# Designing a minibinder for an Hpt domain-containing protein

The target is an Hpt domain-containing protein from Candidatus Kryptonium thompsoni.

Target sequence: MGDIPADEWKKLIKFFIDTAEEKVNQMKKALETKDLKVIQLYAHQLKGSGEAFGFQEITEISELIEQKCILDSCSDDELCKMIQKLSDTIEKFKSRYIN

Starting binder, 94 residues: MSLKKKILKAFKNAKKDEEKEAKEMYENGKNVEKVDAAKIYMGIGDIASLVEYYSDDKEVIKEAFDKLIEEAKKKGFKKIVKKLEKIKEEVLKQ

Predicted structure:
């Protein structure tokens, strides 16, 4: 049996969403001090968990944020916008699947 | 292969071992949910990221290991607890 019961699936999605929200909050805090290493860390973690849980859009945004941090190739404003887009995407999935 | 790369490979192997232990637990009728296995799987990956990208504070890494090991113990993942304790020892030694 490979199917996940609906209540168990909801627990998995809630766990992922709660974790993603906290990691995005940490990215926002790290941007205030321009700590690109911390932003890179959480983006890498979200890319991995997005792949594991099947959240393609979160994975793609997280990969882009990670790449920009590695290359130090965007302004604080550009990085802020990408982090906000990630936050908005997480909220979209929360509204779709949790609320 | 560098020591860091060997340690990161150990995390990759630990994720596979966790999946195997979870499967054995399901097949043996243990009271474990898939979300419990997923939490441990993701935690292993999260610590691997700490080691790879944010390794200057050994206390942060130690605390992350201790929290994950405690969670794995609570859920009955005895084999992965032993594996994580071994990796923790190797990471904190370097």
């Amino acid at each position: 049996m490979g199917d996940i019961p609906a209540d168990e699936w909801k627990k998995l999605i809630k766990f992922f969403i709660d974790t993603a929200e906290e990691k995005v909050n940490q990215m926002k805090k790290a941007l205030e001090t321009k700590d690109l290493k911390v932003i890179q860390l959480y983006a890498h973690q979200l890319k991995g968990s997005g792949e594991a849980f099947g959240f393609q859009e979160i994975t793609e945004i997280s990969e882009l944020i990670e790449q920009k941090c590695i290359l130090d190739s965007c302004s604080d404003d550009e990085l802020c916008k990408m982090i906000q887009k990630l936050s908005d995407t997480i909220e979209k999935f929360k509204s779709r699947y949790i609320n | 292969m560098s020591l860091k790369k060997k340690i990161l490979k150990a995390f990759k192997n630990a994720k596979k071992d966790e999946e195997k232990e979870a499967k054995e637990m399901y097949e043996n009728g243990k009271n474990v949910e898939k979300v419990d296995a997923a939490k441990i799987y993701m935690g292993i990956g999260d610590i691997a990221s700490l080691v790879e990208y944010y390794s200057d504070d050994k206390e942060v890494i130690k605390e992350a290991f201790d929290k994950l090991i405690e969670e794995a113990k609570k859920k009955g993942f005895k084999k992965i607890v032993k594996k994580l304790e071994k990796i923790k020892e190797e990471v904190l030694k370097q």

All structures here are computer models of the binder with its target, and every outcome is a prediction rather than a measurement.

## Round 1

Q: What does K34->A + S49->N + E52->S do to the starting binder?

A: It is predicted to weaken binding greatly. All three positions lie in the binder's second helix. Originally, K34 touches target E8 and makes a backbone hydrogen bond to it, S49 rests against target Q45, and E52 grazes target H44. The variant cannot be placed reliably, so its contacts are unknown, and no single substitution can be blamed.

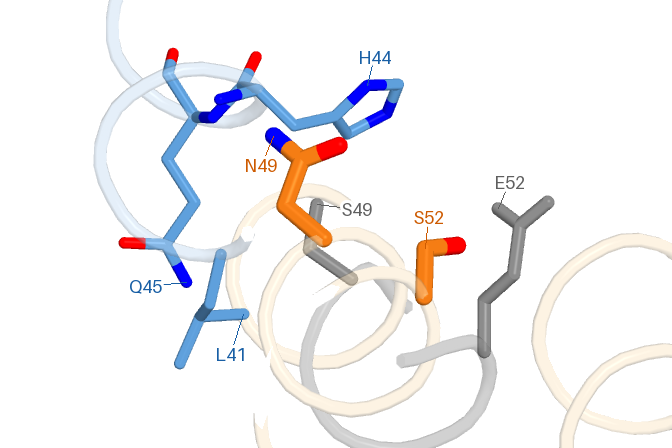
S49->N and E52->S near target L41, H44 and Q45, overlaid on the earlier pose, with old side chains gray, new ones orange and target residues blue. Each close-up shows one of several predicted models, with close polar atoms joined by dashes; the text counts only contacts that most of the models share.

## Round 2

Q: How does V35->I + Y53->D compare with the starting binder?

A: It is a much poorer predicted binder. In the second helix, V35 nestles against target K11, L12 and F15, while Y53 lies against target Q40 and H44. The variant has no dependable pose. Isoleucine may crowd the first site, or the short, charged aspartate may fail to replace the ring's broad surface.

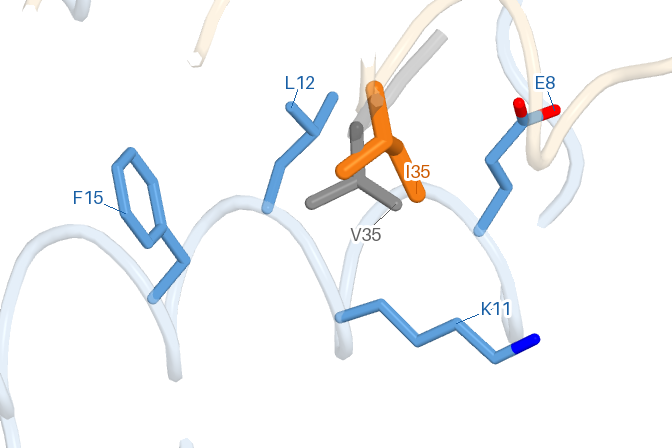
V35->I beside target E8, K11, L12 and F15, overlaid on the earlier pose.

## Round 3

Q: What follows from E33->S + A38->E?

A: The pair is predicted to diminish binding. Binder E33, in the loop before the second helix, forms a salt bridge with target K11, whereas serine only brushes target E8. Binder A38 touches target F53, but glutamate meets target L12 instead, bringing charge to a hydrophobic patch. Nearby, binder K34 loses its hold on E8, and V35 shifts from K11 to E8. Either substitution could be responsible.

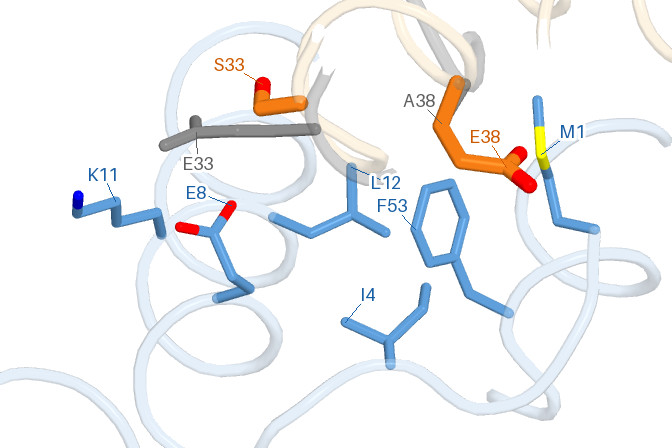
A38->E and E33->S with target M1, I4, E8, K11, L12 and F53.

## Round 4

Q: What is the effect of Y26->R on the starting binder?

A: Predicted binding is essentially unchanged. Position 26 lies in the binder's first helix, and neither tyrosine nor arginine keeps a lasting contact with the target here. The starting binder remains the best design so far.

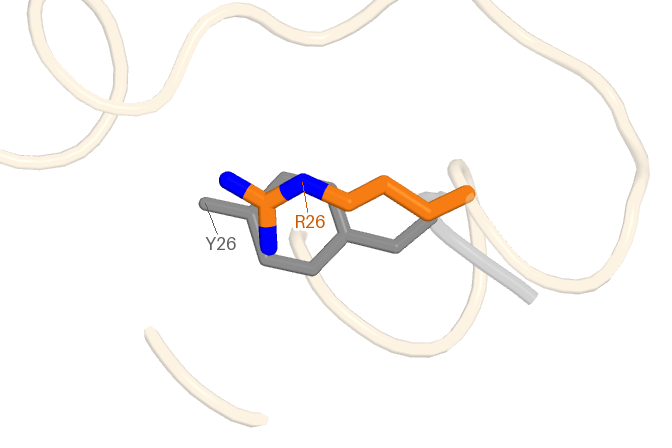
Y26->R, with no target residue near enough to draw.

## Round 5

Q: How does V35->Y fare?

A: This substitution is predicted to weaken binding severely. Valine's compact side chain sits against target K11, L12 and F15, but with tyrosine the model finds no convincing arrangement. The site probably lacks room for a large ring with a polar tip.

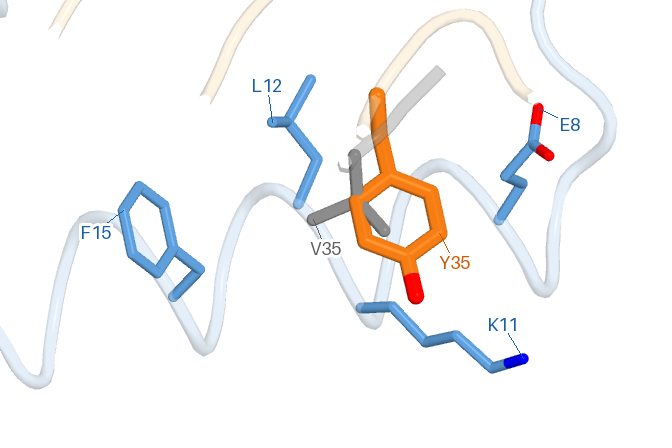
V35->Y with target E8, K11, L12 and F15.

## Round 6

Q: What happens with E33->Q + A38->S + L50->A?

A: The result is a far poorer predicted binder, with no trustworthy pose. Glutamine lacks the charge that binder E33 pairs with target K11. Serine adds a polar group where A38 meets target F53, and alanine shortens L50, which leans on target L41 from the second helix. Each could plausibly contribute.

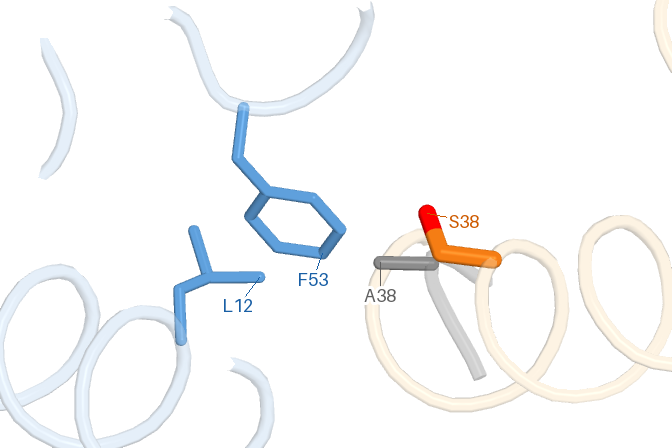
A38->S near target L12 and F53, overlaid on the earlier pose.

## Round 7

Q: What does K34->L + S49->A do?

A: It is predicted to strengthen binding. Leucine keeps the backbone hydrogen bond to target E8 and reaches target I4 and L12, hydrophobic partners that suit it better than they would lysine. Binder A49 touches target Q45 as serine did, and alanine generally favors a helix. Binder M42 also gains contact with target F53. The credit cannot be divided, and both substitutions enter the best design so far.

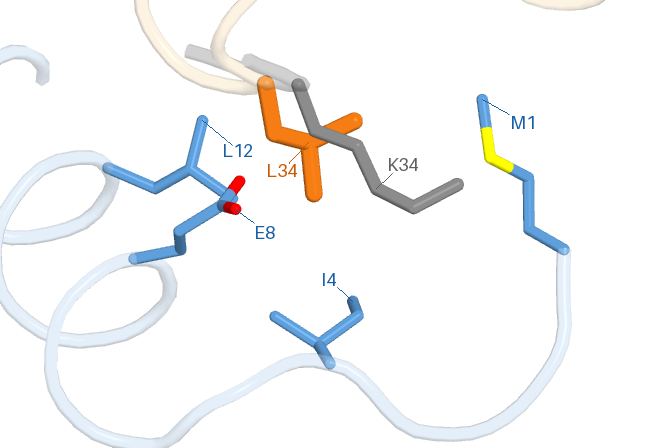
K34->L with target M1, I4, E8 and L12.

## Round 8

Q: How does V35->D + Y53->L compare with the best design so far?

A: It is predicted to diminish binding sharply, and its position on the target is uncertain. Aspartate puts a charge where binder V35 meets the nonpolar target L12 and F15. Binder Y53 now hydrogen-bonds to target E66 as well as touching Q40 and H44, and leucine's side chain cannot make that bond. Either change could be costly.

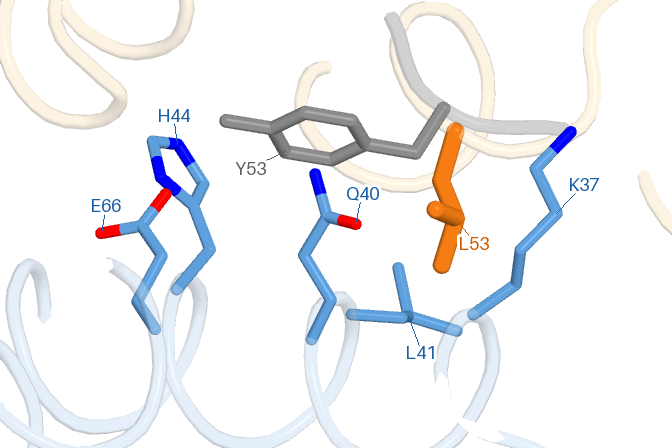
Y53->L among target K37, Q40, L41, H44 and E66, overlaid on the earlier pose.

## Round 9

Q: What comes of K39->R + M42->K + A49->V?

A: These substitutions make a much poorer predicted binder. Along the second helix, K39 lies against target F15, M42 against target F15, T19, S49 and F53, and A49 against target Q45. No reliable complex emerges for the variant. Burying lysine's charge beside the phenylalanines is a likely problem, though the bulkier arginine and valine may also matter.

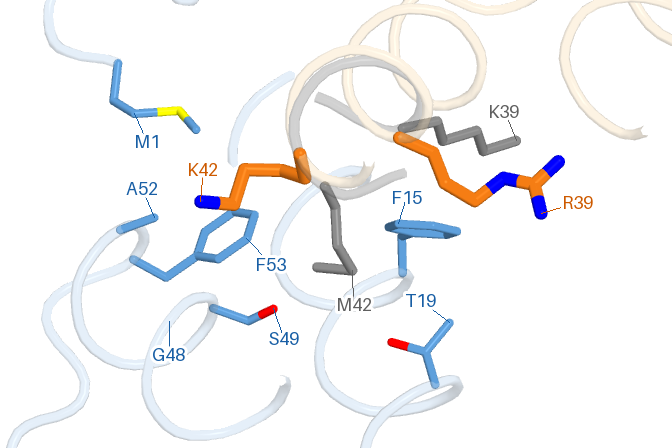
M42->K and K39->R with target M1, F15, T19, G48, S49, A52 and F53.

## Round 10

Q: What does Y26->R do in the binder carrying L34 and A49?

A: Here it is predicted to boost binding. Tyrosine only grazes target M1, whereas arginine forms a salt bridge from the first helix to target E8. The same substitution made no clear difference in round 4, so context matters: perhaps leucine at binder position 34 leaves E8 better placed for arginine. R26 joins the best design so far.

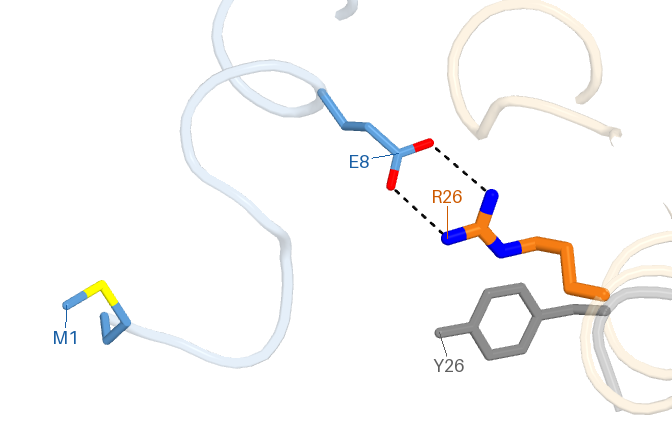
Y26->R with target M1 and E8.

## Round 11

Q: How does E33->L + M42->G fare?

A: The pair is predicted to weaken binding greatly. Leucine gives up the salt bridge to target K11 and hardly reaches target E8. Glycine, with no side chain, loses methionine's contacts with target F15, T19 and F53, and may loosen the helix. Binder A38 also parts from F53. Both the lost charge pair and the emptied hydrophobic site could contribute.

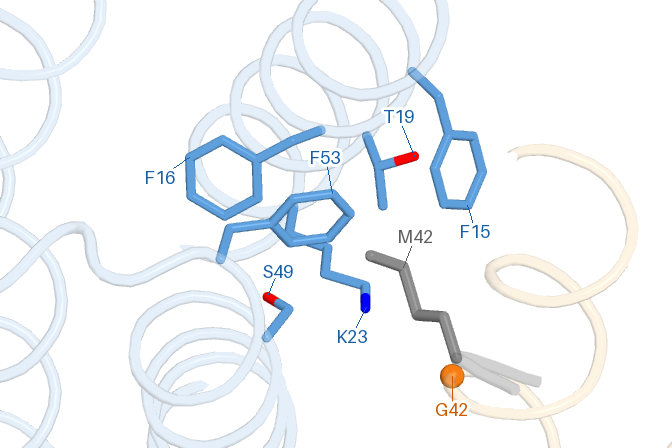
M42->G with target F15, F16, T19, K23, S49 and F53.

## Round 12

Q: What is the effect of A22->F?

A: It leaves predicted binding about the same and is not kept. Neither residue at this first-helix position holds a contact with the target. Elsewhere, binder Y54 trades target K37 for V38, and binder L34 stops resting against target E8, with no clear net effect.

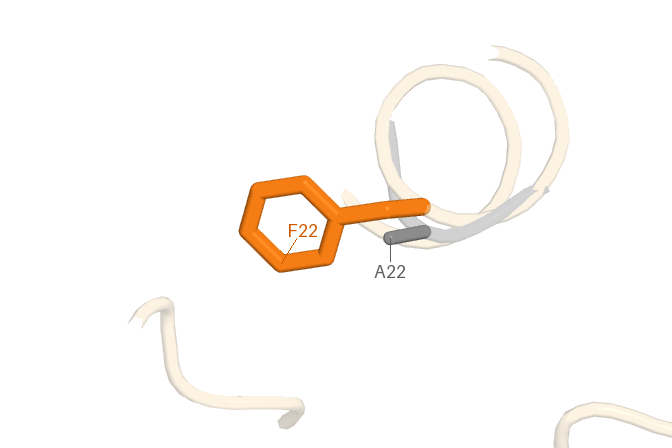
A22->F, with no target residue close enough to show.

## Round 13

Q: What happens with M42->W?

A: The variant is a far poorer predicted binder. Tryptophan still touches target F15 and F53, and exchanges target T19 for A52. However, binder A38 loses both phenylalanines, and binder Y53 loses its hydrogen bond to target E66, although Y54 gains target V38. The large ring probably props the helix out of position despite its hydrophobic character.

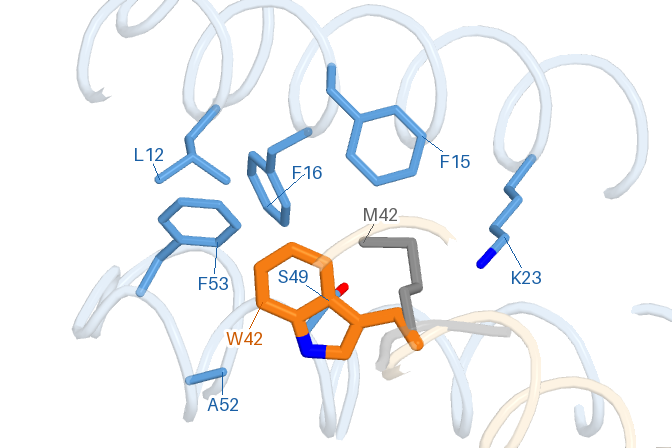
M42->W with target L12, F15, F16, K23, S49, A52 and F53.

## Round 14

Q: What does D46->S do?

A: It is predicted to diminish binding markedly. From the middle of the second helix, D46 forms a salt bridge with target K23 and lies against target Q45, with a backbone hydrogen bond between them. Serine, shorter and uncharged, makes only glancing contact with either, which suggests that the aspartate is an important anchor.

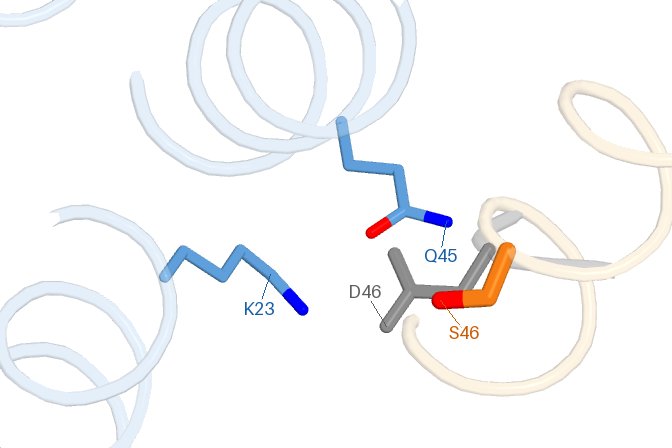
D46->S with target K23 and Q45.

## Round 15

Q: How does L34->A compare with the best design so far?

A: It is predicted to weaken binding. Like leucine in the current design, alanine touches target I4 and E8 and keeps the backbone hydrogen bond to E8. The losses come elsewhere: binder R26 drops its salt bridge to E8, and binder A38 leaves target F15. Leucine's bulk may help hold these neighbors in place.

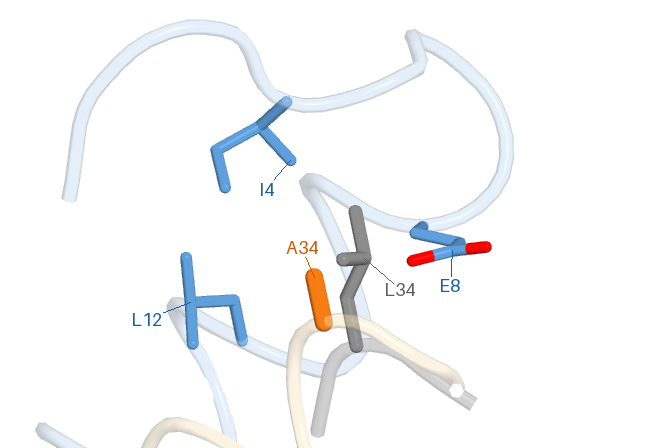
L34->A with target I4, E8 and L12.

## Round 16

Q: What follows from I7->V + M42->V + Y54->F?

A: The combination is a better predicted binder. Position 7, in the first helix, stays clear of the target. Binder V42 keeps target F15 and F53 and touches target S49 instead of T19, so a compact hydrophobic residue seems sufficient. In the loop after the second helix, F54 gives up tyrosine's hydrogen bond to the backbone of target V38, but lies against that residue as well as K37 and L41. Binder A38 loses target F53. None of the substitutions is tested alone, and all are kept.

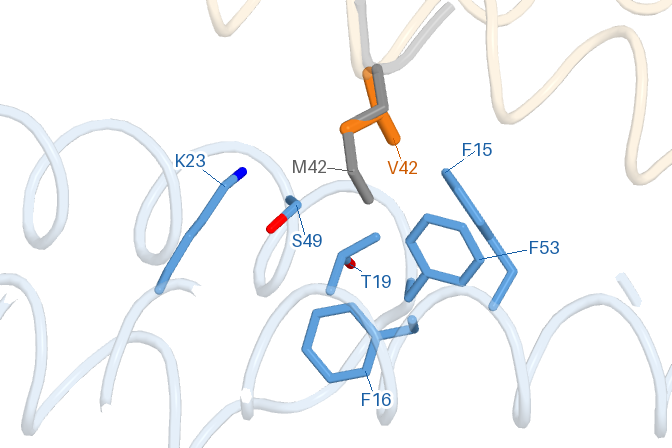
M42->V with target F15, F16, T19, K23, S49 and F53.

## The best design overall

The round 16 design carries I7->V + Y26->R + K34->L + M42->V + S49->A + Y54->F. It is a far better predicted binder than the starting design, and its interface is modeled with confidence.

Final sequence: MSLKKKVLKAFKNAKKDEEKEAKEMRENGKNVELVDAAKIYVGIGDIAALVEYFSDDKEVIKEAFDKLIEEAKKKGFKKIVKKLEKIKEEVLKQ

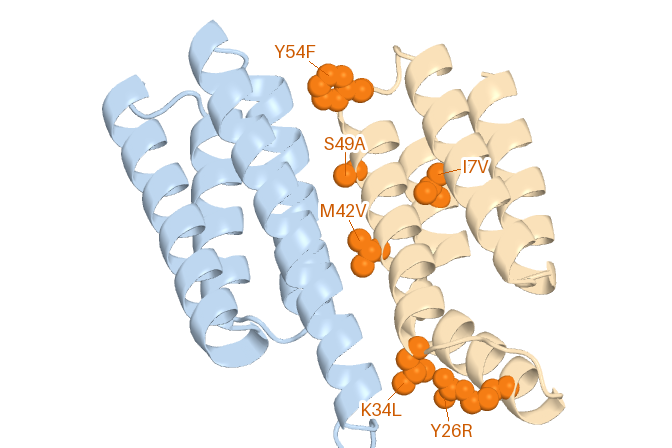
The final complex, with the target pale blue, the binder pale orange and side chains that differ from the start as orange spheres.

## What this target wants from a binder

The predictions favor a helix that presents modestly sized hydrophobic side chains to target I4, L12, F15 and F53. On the binder, that means leucine at 34, valine at 35, alanine at 38, and valine or methionine at 42. Farther along, A49 meets target H44, L50 meets target L41, Y53 lies against target Q40, L41 and H44 while hydrogen-bonding to E66, and F54 covers target K37, V38 and L41. The evidence for positions 38, 49, 50, 53 and 54 comes only from combined substitutions.

They also favor complementary charges around this surface: binder D46 with target K23, binder R26 with target E8 when L34 is present, and, less certainly, binder E33 with target K11.

The models argue against large rings at binder positions 35 and 42, and against trimming L34 to alanine or D46 to serine. Charge at 35, 38 or 42, glycine at 42 and replacement of Y53 also look unfavorable, though each is seen only alongside other changes.